Engineer: The target is a precorrin-2 dehydrogenase/sirohydrochlorin ferrochelatase family protein from Thiomicrorhabdus chilensis.

Target sequence: MEHLPILVNLKGKHCLVVGGGEEAANKADLLIRAGAILTVIAPHMSEAMRKHLSAGHIVWDIEQFSAEAMSHVPRPCFVVSVAENASINRAVARYCQQHHILVSLLGEREQSNFLFFNED

Starting minibinder: GEEEEEEEEEEEEEEGEEELQKALSIFAKMQEMLAKNPNSFEEVRKILKKDKKLFSRLIDNFSKLGLLMIFIFPKISQ

Analyst: Every structure and binding effect discussed here is computed, not measured.

Engineer: Is the binder worse after F62W than the starting design is?

Analyst: Yes, it is predicted to bind worse. Phe62, in the binder's third helix, rests against target Leu7. With tryptophan there is no reliable model of the complex, so crowding by the larger ring is only a guess. The starting design remains our template.

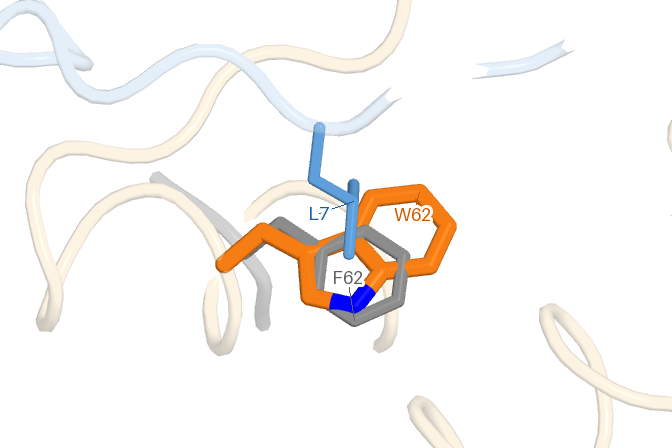
F62W beside target Leu7, with the old side chain in gray, the new one in orange and the target in blue. Each close-up shows one of several predicted models, with close polar atoms joined by dashes; the text goes by what most predictions agree on, which may be fewer bonds.

Engineer: Does F27L reduce affinity for the target?

Analyst: Yes, it reduces predicted affinity. Phe27, in the binder's first helix, lies across target Pro5, Ile6 and Leu7. The leucine variant cannot be placed with confidence; perhaps it covers that nonpolar stretch less well. The template keeps Phe27.

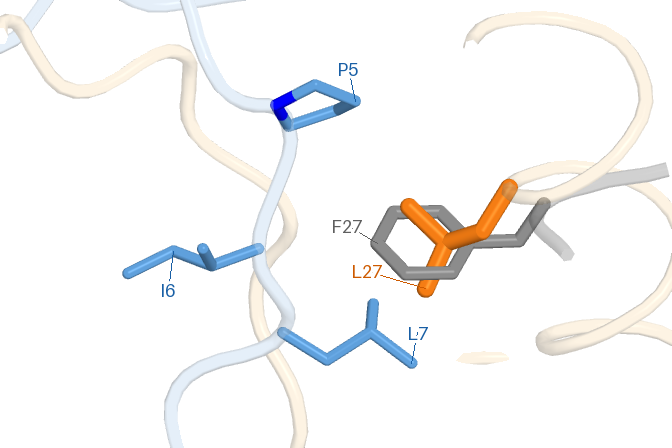
F27L with target Pro5, Ile6 and Leu7.

Engineer: Is binding increased, decreased or unchanged by D60E?

Analyst: Essentially unchanged, by prediction. Asp60 in the binder's third helix forms a salt bridge with target Arg33, whereas the longer glutamate only grazes it. Binder Lys49 also loses contact with target Asp120. The bridge seems to contribute little, and the change is set aside.

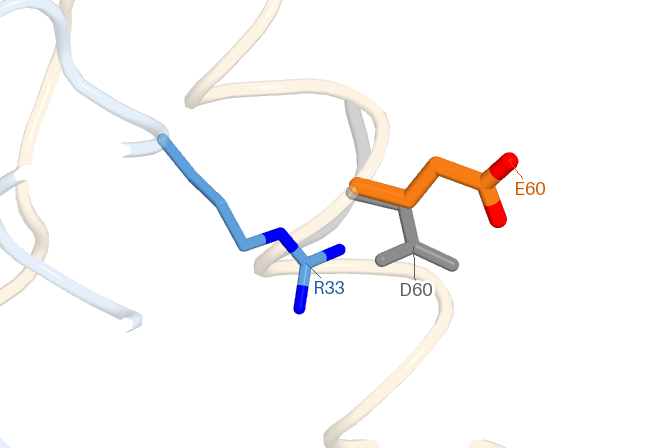
D60E next to target Arg33.

Engineer: Does P74V make a worse binder than the template?

Analyst: No, it is predicted to bind better. Pro74, in the binder's strand, hardly reaches target Glu2. Valine makes a backbone hydrogen bond with Glu2 and nestles against target Leu4. Binder Ile76 also meets Glu2, while binder Lys49 and Phe73 let go of target Asp120 and Phe114, respectively. Valine suits strands and has the backbone NH that proline lacks, so the gain plausibly comes from extended strand pairing. This becomes the template.

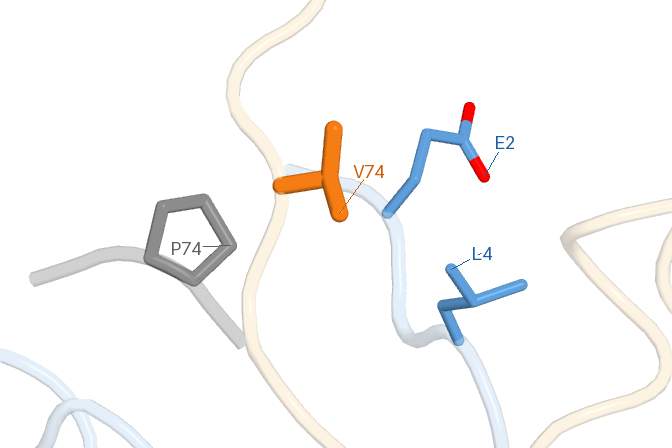
P74V with target Glu2 and Leu4, the old binder overlaid on the new pose.

Engineer: Does I70V lower affinity?

Analyst: No, computed affinity stays about level. Ile70 in the binder's strand pairs with the backbone of target Ile6 and touches Ile6, Val8, Phe78 and Phe114. Valine, a carbon smaller, gives up Val8 and Phe78 but keeps the rest, which apparently suffices. The template retains isoleucine.

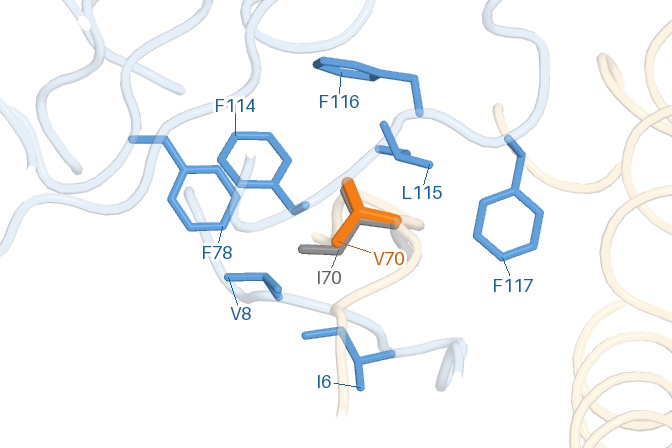
I70V among target residues including Ile6, Val8, Phe78 and Phe114.

Engineer: How would you classify binding with F27L on the current template?

Analyst: Greatly decreased, in the prediction. Binder Phe27 again starts out covering target Pro5, Ile6 and Leu7, and leucine again leaves the binding arrangement uncertain. The longer strand pairing does not appear to compensate for losing the ring, so the change is dropped.

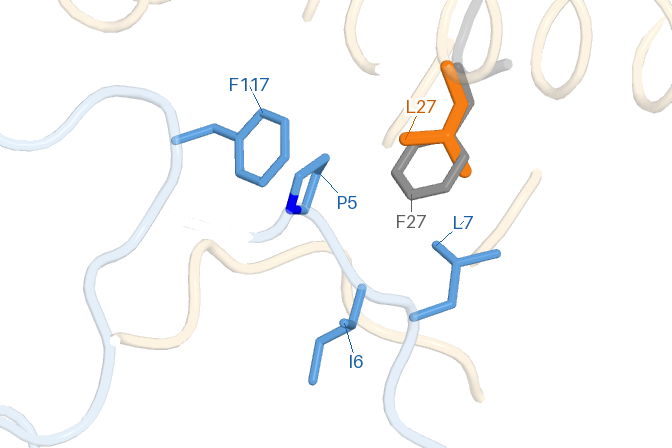
F27L with target Pro5, Ile6, Leu7 and Phe117.

Engineer: Is the binder worse after L34V?

Analyst: No, it is expected to bind better. Both side chains touch target Pro5 from the binder's first helix. What differs lies elsewhere: binder Phe27 and Val44 now reach target Phe117. The shorter side chain may let the helices settle more snugly around that ring. L34V joins P74V in the template.

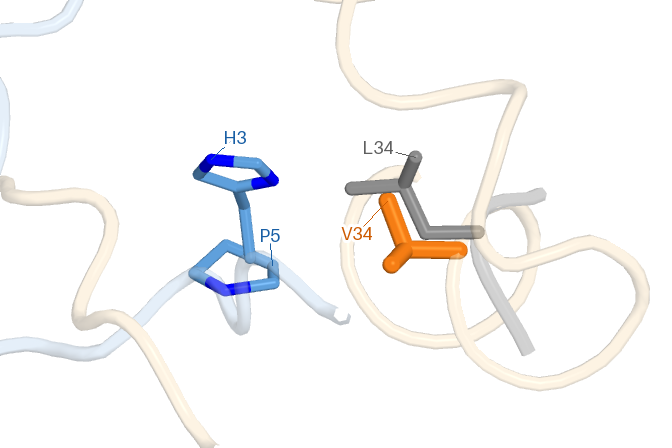
L34V near target His3 and Pro5.

Engineer: Does F41L cost affinity?

Analyst: Yes, modelled affinity falls. Phe41, in the binder's second helix, leans on target His3, and so does leucine. However, binder Phe27 loses target Phe117, and binder Phe71 loses His3. An aromatic ring here may help hold the surrounding interface in place. Phe41 stays.

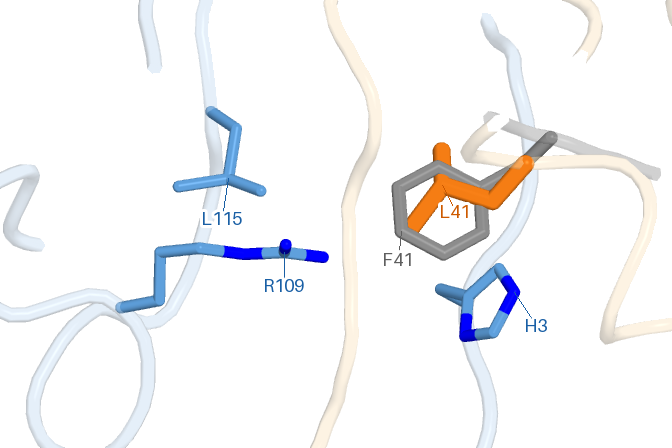
F41L with target His3, Arg109 and Leu115.

Engineer: Does F73A leave binding increased, decreased or unchanged?

Analyst: Increased, according to the prediction. Phe73 in the binder's strand contacts target Met1, His3, Arg109, Ser112 and Asn113. Alanine keeps only Met1 and Asn113, including the backbone hydrogen bond to the latter, and binder Leu68 loses target Phe116. Lost contacts do not explain a gain, though the bulky ring may have fitted poorly in these largely polar surroundings. The template takes on F73A.

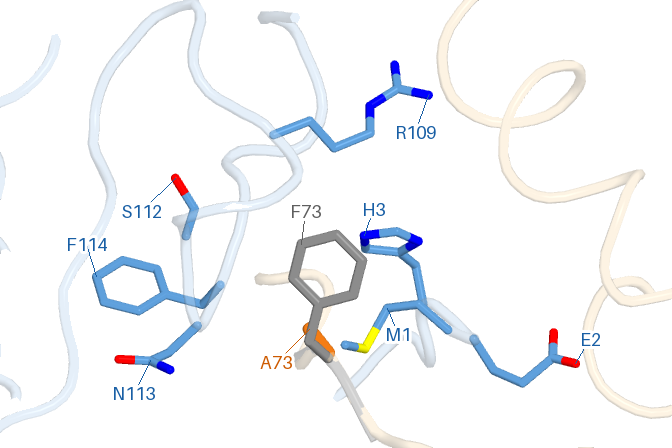
F73A amid target residues including Met1, His3, Arg109, Ser112 and Asn113.

Engineer: Is the L67Y variant a worse binder than this template?

Analyst: No, predicted binding is about the same. Leu67 in the binder's strand sits against target Leu7 and Asn9, and tyrosine adds Val8. The backbone of binder Leu65 gains a hydrogen bond to Asn9, while binder Met30 parts from target Phe117. These shifts may cancel out, and Leu67 is kept.

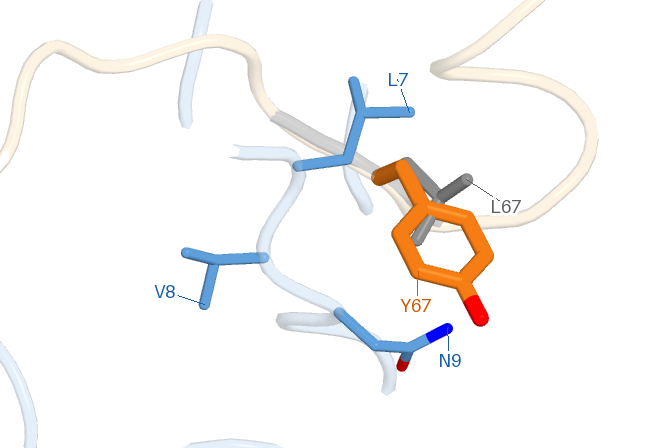
L67Y alongside target Leu7, Val8 and Asn9.

Engineer: Does F71W reduce affinity?

Analyst: No, it leaves expected affinity roughly as is. Phe71 in the binder's strand touches target His3, Pro5 and Phe117 and pairs with the backbone of Leu115. Tryptophan preserves all that, adds packing with target Leu4 and Leu115, and hydrogen bonds to the Phe117 backbone. Meanwhile binder Leu68 trades target Leu30 for Phe116, and binder Arg45 stops resting against target Glu119. There seems to be room for the larger ring but no net benefit, so Phe71 remains.

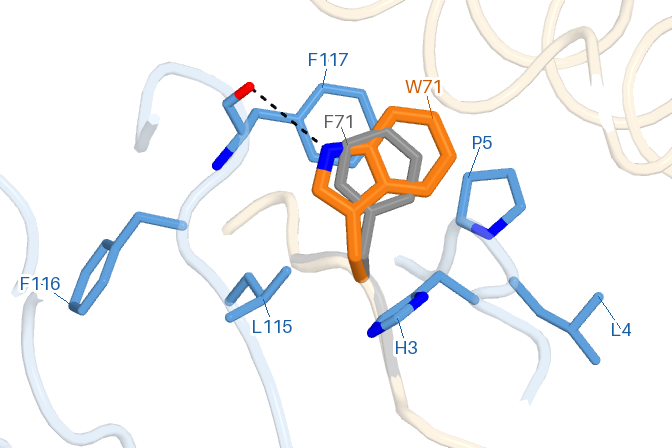
F71W with target residues including His3, Leu4, Pro5, Leu115 and Phe117.

Engineer: How would you classify the effect of R45K on binding?

Analyst: About unchanged, as computed. Arg45 in the binder's second helix hydrogen bonds to the backbone of target Glu119 and lies along Glu119 and Asp120. Lysine keeps the bond without the packing, and binder Met30 loses target Phe117. Both side chains put a positive charge near target Arg109, so any repulsion presumably persists. The template stays as it is.

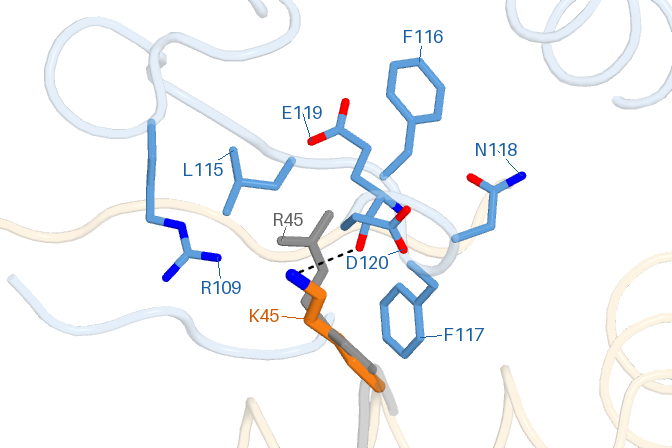
R45K near target Arg109 and the stretch from Leu115 to Asp120.

Engineer: Is the binder worse after F27W?

Analyst: Yes, it is predicted to bind worse. Tryptophan meets the same target residues as binder Phe27: Pro5, Ile6, Leu7 and Phe117. The contacts therefore offer no explanation, but together with the leucine rounds, this suggests a site matched to phenylalanine's size and shape. The change is discarded.

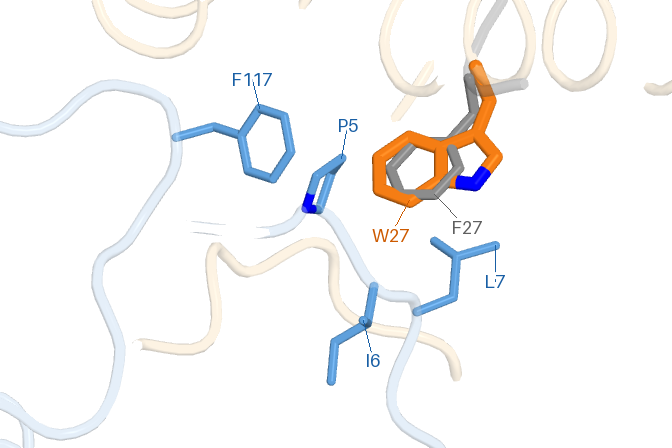
F27W against target Pro5, Ile6, Leu7 and Phe117.

Engineer: Does M30L weaken affinity?

Analyst: No, modelled affinity holds about steady. Met30 in the binder's first helix contacts target Phe117, whereas leucine merely brushes target Pro5. Other binder side chains surround Phe117, which may make this contact dispensable. Methionine stays in the template.

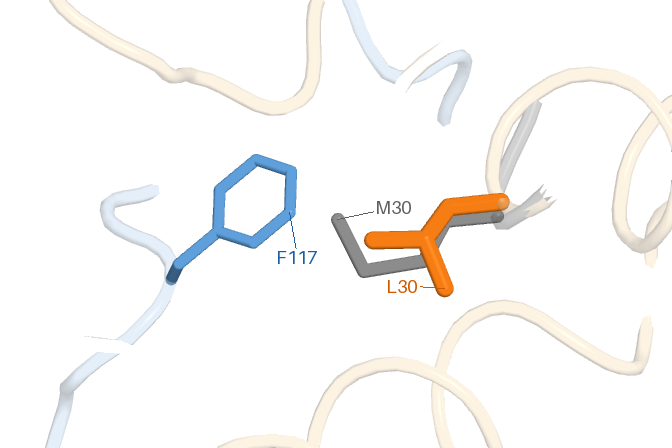
M30L beside target Phe117.

Engineer: And F41Y: increased, decreased or unchanged binding?

Analyst: Roughly unchanged, in the prediction. Binder Phe41 touches target His3 and Leu115 in this template, and tyrosine keeps only His3. Since leucine fared worse, the aromatic ring seems to be what matters, with an added hydroxyl tolerated. The change is not carried forward.

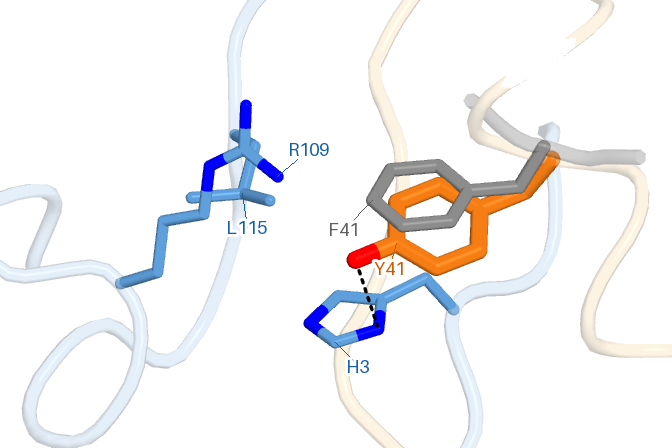
F41Y with target His3, Arg109 and Leu115.

Engineer: Does F62W make the current template a worse binder?

Analyst: Yes, it is predicted to bind far worse. Tryptophan still meets target Leu7, as binder Phe62 does, but packing shifts elsewhere. Binder Phe27 and Met30 lose target Phe117, and binder Leu68 loses target Leu30. Binder Val34, Phe55 and Met69 gain target Leu4, Phe117 and Pro5, respectively. The extra bulk may push the interface into a poorer fit. Phe62 stays.

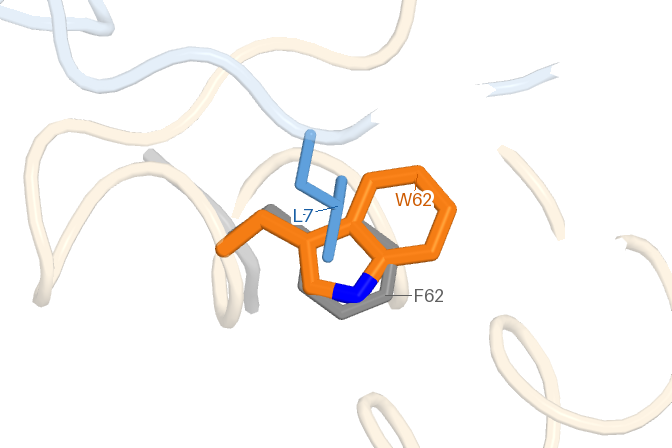
F62W next to target Leu7.

Engineer: Which design comes out best overall?

Analyst: The one carrying L34V, F73A and P74V. It is predicted to bind far better than the start, and its interface is modelled with confidence.

Final sequence: GEEEEEEEEEEEEEEGEEELQKALSIFAKMQEMVAKNPNSFEEVRKILKKDKKLFSRLIDNFSKLGLLMIFIAVKISQ

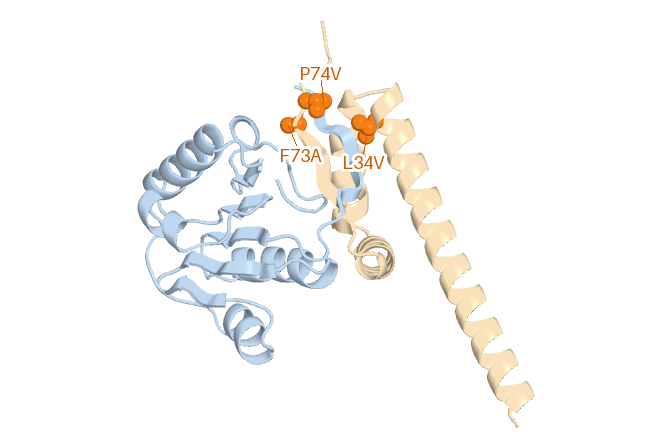
The whole final complex, with the target in pale blue, the binder in pale orange and side chains that differ from the start as orange spheres.

Engineer: What does this target want from a binder?

Analyst: The predictions favor a largely hydrophobic strand that pairs with the target along both edges. Binder Gly66, Leu68, Ile70, Ile72 and Val74 bond to the backbone of target Leu10, Val8, Ile6, Leu4 and Glu2, while binder Phe71 and Ala73 bond to target Leu115 and Asn113. On that strand, small alanine is preferred at 73 and strand-forming valine at 74. Tyrosine at 67, valine at 70 and tryptophan at 71 are tolerated without gain.

From the helices, the predictions favor closely fitted nonpolar side chains over target His3, Pro5, Leu7 and Phe117: phenylalanine at binder positions 27 and 62, an aromatic ring at 41 and compact valine at 34. The conservative changes tried at 30, 45 and 60 matter little. For predicted binding, the things to avoid are leucine or tryptophan at 27, leucine at 41, tryptophan at 62, bulky phenylalanine at 73 and a proline at 74 that cuts the strand pairing short.